Nanobody variants against a Burkholderia DUF2218 protein

A tyrosine on a helix of the target, a DUF2218 domain-containing protein from Burkholderia, offers an aromatic ring and a hydrogen-bonding hydroxyl within a site of mixed nonpolar and charged residues. The binder is a 120-residue nanobody that reaches this site with its loops CDR1, CDR2 and CDR3. All structures and outcomes here are computed, with no experiment behind them.

Target sequence: MTARTMPNAQPAPFVSTAELTLPQADRVLFKLCKHYAIKVPVVFDEHRATVDFPYGVCRMLRTDDQLSLRCEADAADKLAQIQYVMDEHLALMSRNRQLVVEWQRA

Starting nanobody: QVQLVESGGGLVQAGGSLRLSCAASGFLVDPIAMAWFRRAPGKEREFVAYIVPLGDKTEYTDSVKGRFTISRDHAKNTVSLQMNSLRPEDTAVYYCAKGEVGGRESYDYWGQGTRVTVSA

Predicted starting complex, target first:
Amino acid sequence: MTARTMPNAQPAPFVSTAELTLPQADRVLFKLCKHYAIKVPVVFDEHRATVDFPYGVCRMLRTDDQLSLRCEADAADKLAQIQYVMDEHLALMSRNRQLVVEWQRA
Amino acid sequence: QVQLVESGGGLVQAGGSLRLSCAASGFLVDPIAMAWFRRAPGKEREFVAYIVPLGDKTEYTDSVKGRFTISRDHAKNTVSLQMNSLRPEDTAVYYCAKGEVGGRESYDYWGQGTRVTVSA
């Protein structure tokens, strides 16, 4: 486990993950990051992204058309808020209204 | 307590414009999907416009594309519907709706609506 740069930071005890196979996942990742970056801090490249929401963090990793998501927050309702935002944006950016993200609580 | 209050409705002639406003309390509009629906006399409530949570992407029903614009104002915690080139078939009660966290295409709170009447 990698130590954070702020050693006294509170742990983020609420974690959820998801795995998706998306057509053109590279374009979906890019669209997500550009749109989020208008409102919140985002660091990203073609394969990885970290989105710093006010209520927690979402990290993404893309391999070909597969996108792995990990969201962390210090409260269950904040984690649910991150999942909600991700669900709505992923459906929109992938042009698939039927997209279901199956979040797994860690 | 979550509350949504619409305003800005009224009587307008075809071709005119109206701006509806939805004041939200008990939650912030920016991280929540927000939408407008309408119910015409004798019809079921139908989707009009949607704005994505935490972003500016929007969707519209086909009959209003190019004429209606949904937007939000974070500072005022409001959502607006600018309605241009109004037609008699736009006559309806318009409702603001709050997206349900954890749901998709579902809304858990609604305003009481504001009436828009477009005369020929």

Numbering runs sequentially along each chain and follows no antibody scheme. Every edit is made in the nanobody, on the current lead, which at first is the starting design.

1. Q: Is the Gly99→Met variant likely to gain or lose affinity for the target? A: It is predicted to lose affinity. Gly99, in CDR3, only grazes the target's Tyr84, and with methionine the nanobody cannot be placed reliably. Glycine takes little room and permits unusual backbone angles, so the loop may need either that space or that freedom.

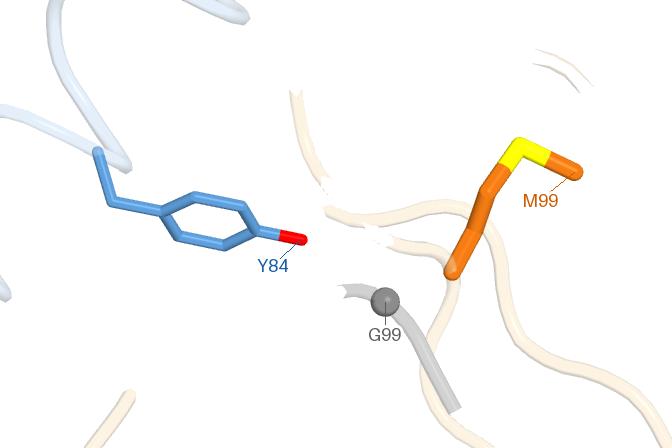
Gly99→Met, with the old residue in gray, the new side chain in orange and the target's Tyr84 in blue. Here and below, any dashes link polar atoms that lie close in one sampled model; the text counts only contacts that most of the models share.

2. Q: Could Val101→Pro weaken the interaction? A: Yes, weaker binding is predicted. Val101 of CDR3 rests against Ala80 and Tyr84 on a target helix, while the proline variant has no dependable modelled position. Proline is also nonpolar, but its ring restricts the backbone and may bend the loop away from this patch.

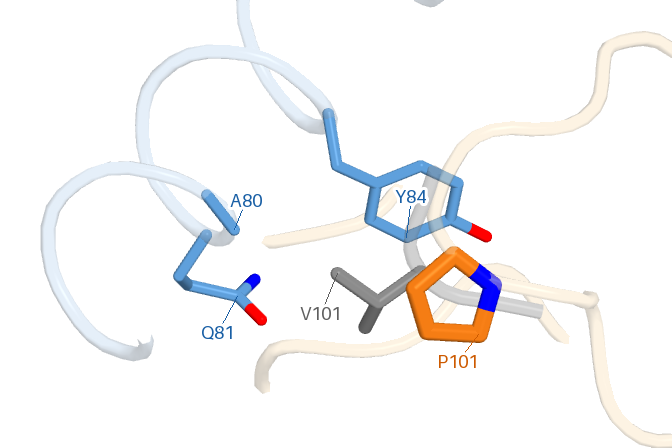
Val101→Pro beside the target's Ala80, Gln81 and Tyr84.

3. Q: Does the Arg104→Lys variant gain or lose affinity compared with the current lead? A: It loses predicted affinity. Arg104 of CDR3 lies along the target's Asp87 and Glu88, forming a salt bridge with Glu88 and a hydrogen bond to the backbone of target Arg97. Lysine's contacts are uncertain. Since it keeps the charge, arginine's reach and broad hydrogen-bonding tip probably matter here.

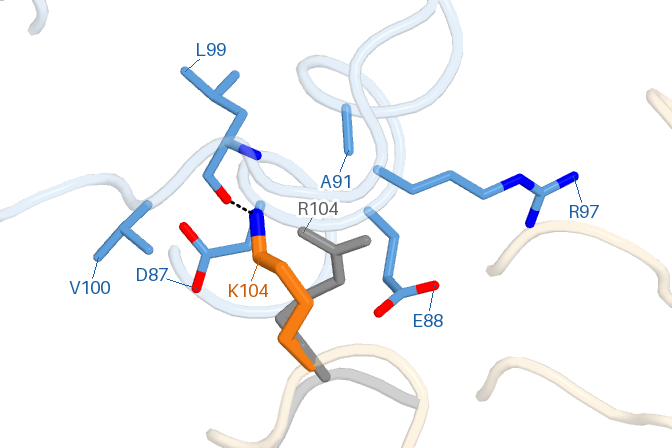
Arg104→Lys among target residues including Asp87, Glu88 and Arg97.

4. Q: What would you expect Val101→Asp to do to the strength of binding, if anything? A: It is expected to weaken it. No trustworthy arrangement emerges once valine's contact with the target's Ala80 and Tyr84 is removed. Burying a carboxylate against nonpolar surface is costly, which may explain the loss.

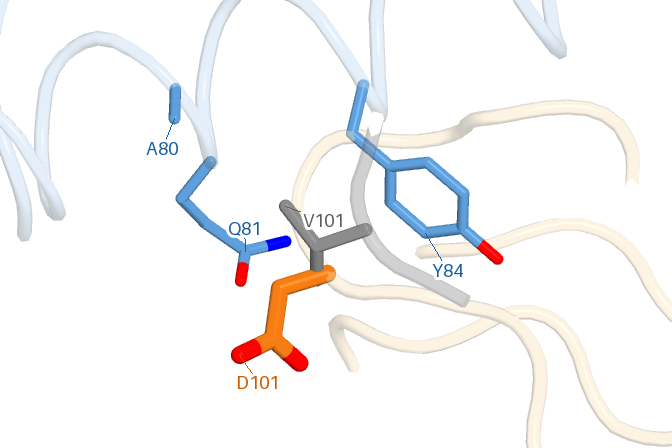
Val101→Asp, overlaid on the earlier design's pose, with the target's Ala80, Gln81 and Tyr84.

5. Q: If Glu100→Tyr were made, would binding suffer? A: Yes, modelled binding suffers. Glu100 of CDR3 makes only glancing contact with the target's Tyr84, and the variant's placement is unresolved. The contacts do not explain this result.

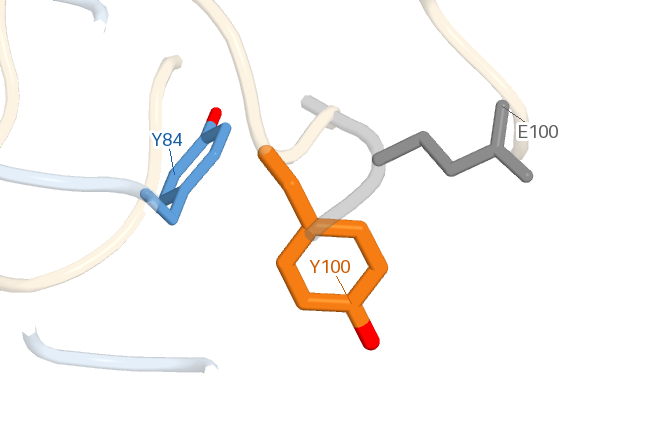
Glu100→Tyr, overlaid on the earlier design's pose, near the target's Tyr84.

6. Q: Is the Leu54→Ala variant likely to gain or lose affinity? A: A loss is predicted. Leu54 of CDR2 nestles against the target's Lys39, Phe53 and Val85 and has a backbone hydrogen bond with its His89. The variant yields no reliable complex, plausibly because a methyl group cannot fill the space that leucine occupies.

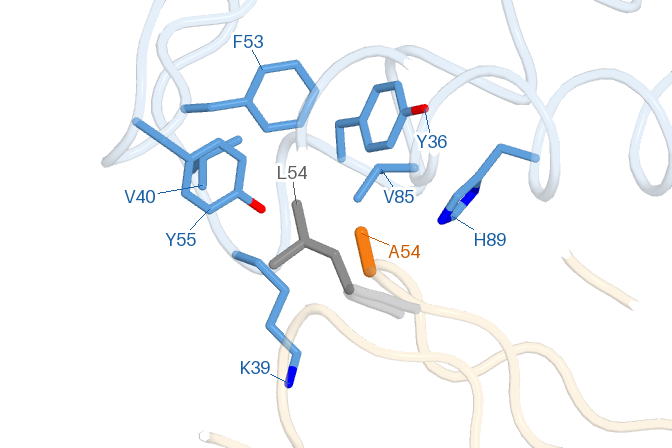
Leu54→Ala, overlaid on the earlier design's pose, with target residues including Lys39, Phe53, Val85 and His89.

7. Q: Could Pro31→Asp weaken the interaction? A: Unlikely; it is predicted to strengthen it greatly. Pro31 of CDR1 leans on Tyr55 in a target loop and has a backbone hydrogen bond with target Gln81. Aspartate keeps these contacts and adds a hydrogen bond to Tyr55, which proline's side chain cannot make. That bond is a likely source of the gain, although the binder's Val52 also comes into contact with target Glu88. This variant becomes the current lead.

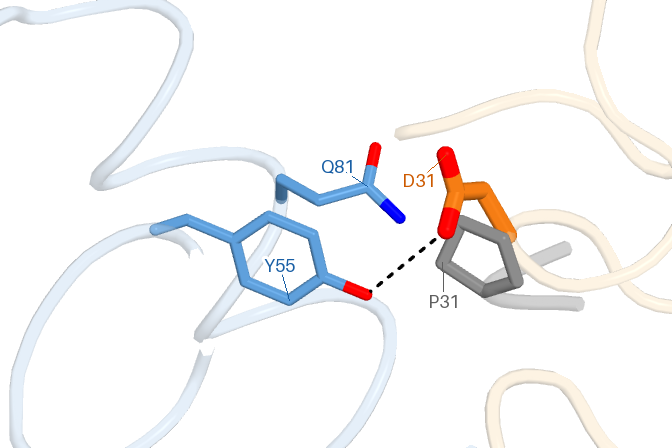
Pro31→Asp beside the target's Tyr55 and Gln81.

8. Q: Does the Arg104→Pro variant gain or lose affinity compared with the current lead? A: It loses a great deal of computed affinity. In the lead, Arg104 touches the target's Asp87, pairs with its Glu88 and now hydrogen-bonds to the backbone of its Leu99. Proline has no charge or hydrogen-bond donor and may also distort CDR3, though the variant's geometry is too uncertain to tell.

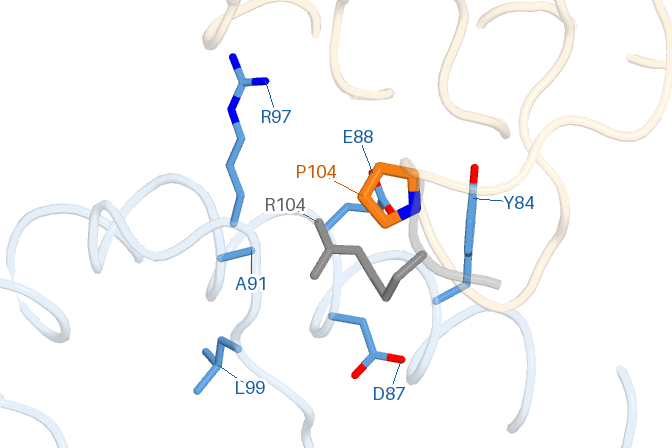
Arg104→Pro, overlaid on the earlier design's pose, with target residues including Asp87, Glu88 and Leu99.

9. Q: What would you expect Tyr50→Ile to do to binding? A: It is predicted to weaken it sharply. Tyr50 of CDR2 hydrogen-bonds to the target's Glu88 and sits against its Leu92. With isoleucine, no convincing fit is found. Nonpolar character alone seems insufficient without tyrosine's hydroxyl and long ring.

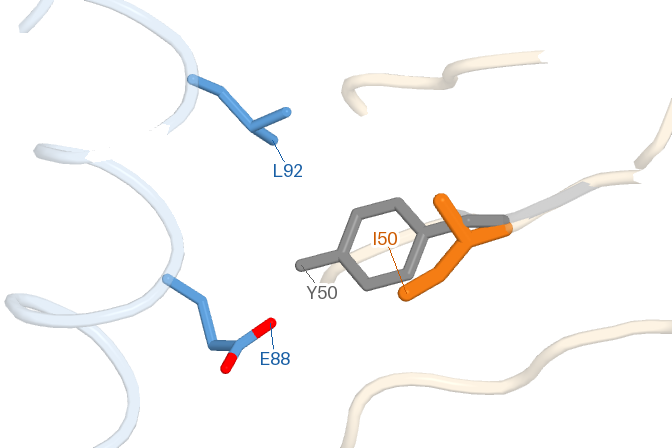
Tyr50→Ile, overlaid on the earlier design's pose, with the target's Glu88 and Leu92.

10. Q: If Lys57→Ile were made, would binding suffer? A: No, predicted binding improves. At this CDR2 position, both side chains contact the target's His35, Leu92 and Met93. Isoleucine may suit this largely nonpolar patch because it covers it without bringing a charge. The binder's Val101 also gains contact with target Gln81. Ile57 joins Asp31 in the current lead.

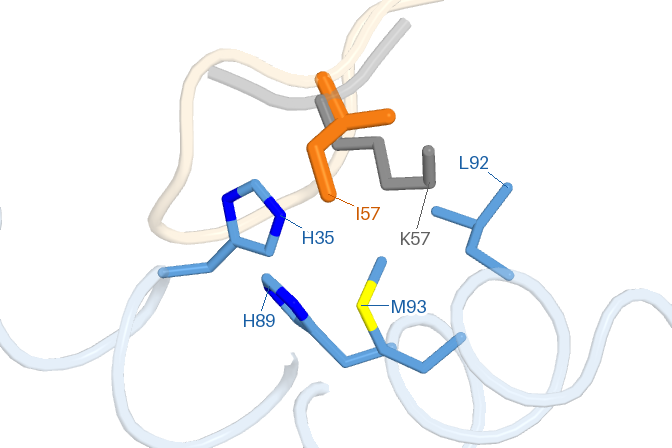
Lys57→Ile beside the target's His35, His89, Leu92 and Met93.

11. Q: Is the variant with Pro53→Arg and Gly102→Leu likely to gain or lose affinity? A: A large loss is predicted. Pro53 of CDR2 fits against the target's Tyr84, Val85 and Glu88, with a backbone hydrogen bond to its His89, while Gly102 of CDR3 just brushes Tyr84. Neither replacement can be located with confidence. Both add bulk that could crowd the interface, but their effects cannot be separated.

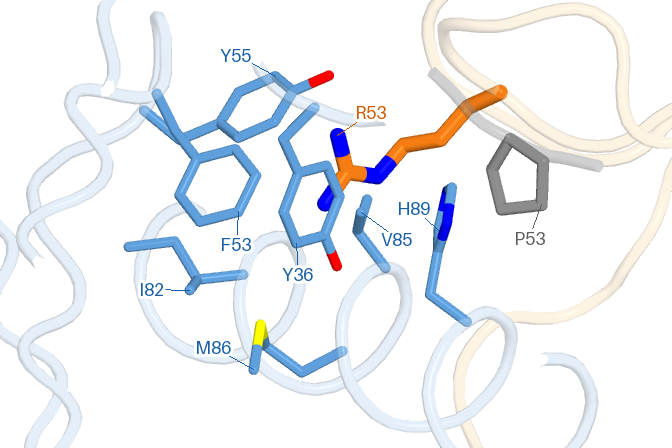
Pro53→Arg, overlaid on the earlier design's pose, with target residues including Tyr36, Phe53, Val85 and His89.

12. Q: Could Gly102→Phe weaken the interaction? A: Yes, modelled binding is much weaker. Where glycine skims the target's Tyr84, phenylalanine reaches its Ala80. The binder's Ile32 newly meets Tyr84, and its Arg104 hydrogen-bonds to the backbone of target Asp87. However, binder Leu54 parts from target Lys39, and binder Val101 from target Gln81. The ring may shift the whole fit, so added contacts need not mean a better interface.

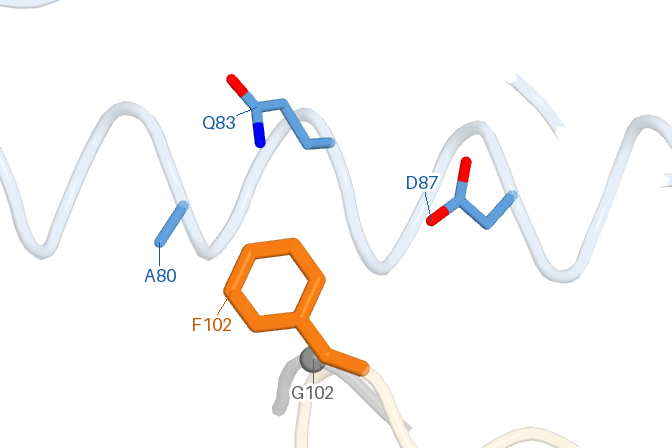
Gly102→Phe beside the target's Ala80, Gln83 and Asp87.

13. Q: Does the variant with Asp31→Thr and Pro53→Gly gain or lose affinity compared with the current lead? A: Its predicted affinity falls steeply. The edits remove the carboxylate that bonds to the target's Tyr55 and the ring that fits against its Tyr84, Val85 and Glu88. The new contacts are unclear. Glycine may also loosen CDR2, but either edit or both could be responsible.

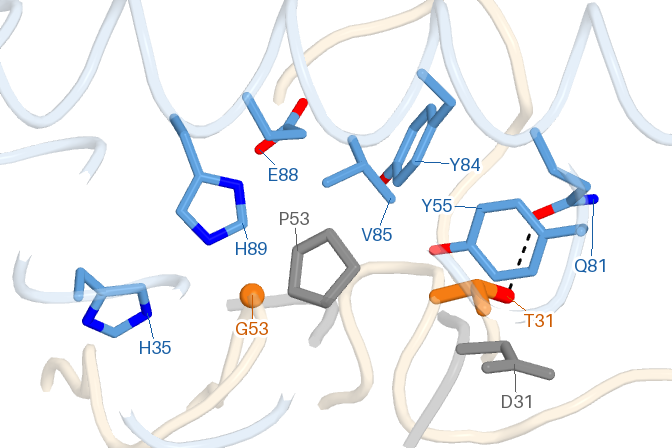
Asp31→Thr and Pro53→Gly with target residues including Tyr55, Gln81, Tyr84, Val85 and Glu88.

14. Q: What would you expect Leu54→Ile to do to binding, if anything? A: It is expected to weaken it greatly. In the lead, Leu54 contacts the target's Lys39, Val40, Phe53 and Val85. Isoleucine misses Val40 and Phe53, though it keeps the backbone hydrogen bond with target His89 and adds another with His35. Elsewhere, binder Arg104 picks up target Ala91, but binder Asp31 lets go of target Tyr55 and binder Ile57 of target Leu92. Moving the branch closer to the backbone apparently disturbs the fit well beyond this position.

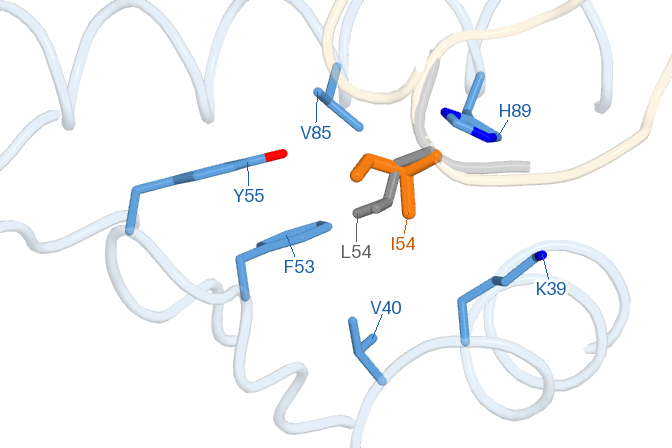
Leu54→Ile among target residues including Lys39, Val40, Phe53 and Val85.

15. Q: If Ile57→Val and Glu105→Arg were made together, would binding suffer? A: No, computed binding improves. Valine retains isoleucine's contacts with the target's His35, Leu92 and Met93. In CDR3, Glu105 pairs with target Arg97, whereas Arg105 forms a salt bridge and a backbone hydrogen bond with target Glu88. That puts a like charge near Arg97. Binder Arg104 also stops lying along target Asp87 and Glu88, and binder Leu54 loses target Lys39. The new pairing may outweigh these costs, but neither edit is tested alone. Both pass into the current lead.

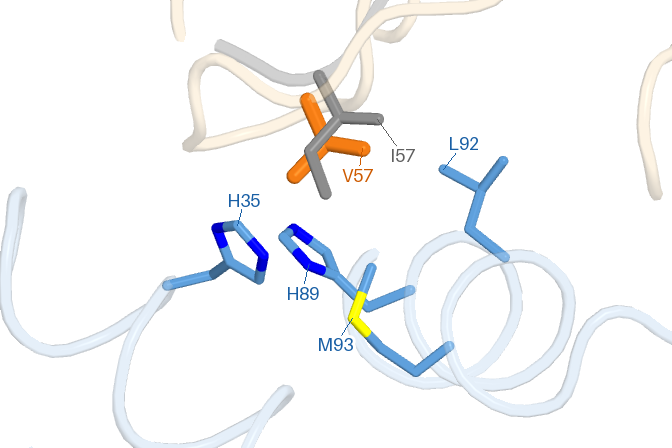
Ile57→Val beside the target's His35, His89, Leu92 and Met93.

16. Q: Is the Glu59→Tyr variant likely to gain or lose affinity? A: It is predicted to lose affinity. In the lead, Glu59 of CDR2 forms a salt bridge with the target's Arg97. Tyrosine instead lies against Arg97 and target Leu92. Binder Arg105 gains hydrogen bonds to the target backbone at Arg97 and Leu99, while binder Val52 loses target Glu88. The negative charge may be worth more than the ring, especially with Arg105 near Arg97, and Glu59 stays.

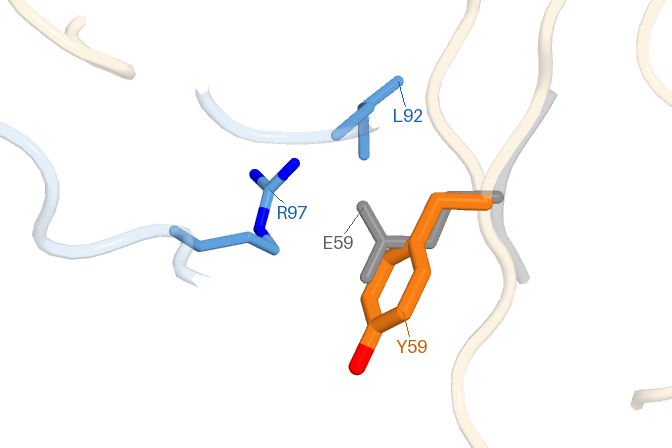
Glu59→Tyr beside the target's Leu92 and Arg97.

The best design overall is variant 15, which differs from the start by Pro31→Asp, Lys57→Val and Glu105→Arg. Its predicted binding is far better than the start's, and its interface is modelled with confidence.

Final nanobody: QVQLVESGGGLVQAGGSLRLSCAASGFLVDDIAMAWFRRAPGKEREFVAYIVPLGDVTEYTDSVKGRFTISRDHAKNTVSLQMNSLRPEDTAVYYCAKGEVGGRRSYDYWGQGTRVTVSA

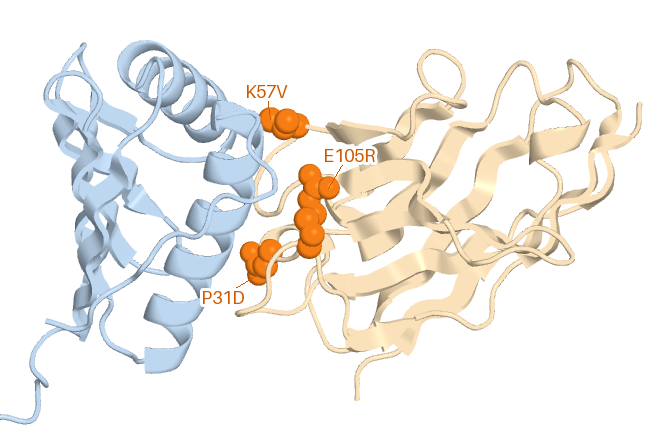
The final complex, with the target in pale blue, the nanobody in pale orange and side chains that differ from the start as orange spheres.

The predictions favor a binder whose CDR2 fits closely around the target's Val85, Glu88, His89 and Leu92. That means a hydrogen-bonding tyrosine at binder position 50, leucine at 54, and a branched nonpolar residue at 57. The binder's Val52 and Pro53 complete this surface, although Val52 is never varied and Pro53 changes only alongside other edits. In CDR1, aspartate at 31 suits the target's Tyr55, and in CDR3, valine at 101 suits its Ala80 and Tyr84.

They also favor complementary charges: glutamate at binder position 59 for the target's Arg97, and a CDR3 arginine for its Glu88, supplied first from position 104 and finally from 105. They disfavor bulky replacements for the binder's Gly99 and Gly102, tyrosine at 59 or 100, proline at 101 or 104, and aspartate at 101. Even swaps as conservative as Leu54→Ile and Arg104→Lys lower predicted affinity, so side-chain shape deserves as much care as chemical class.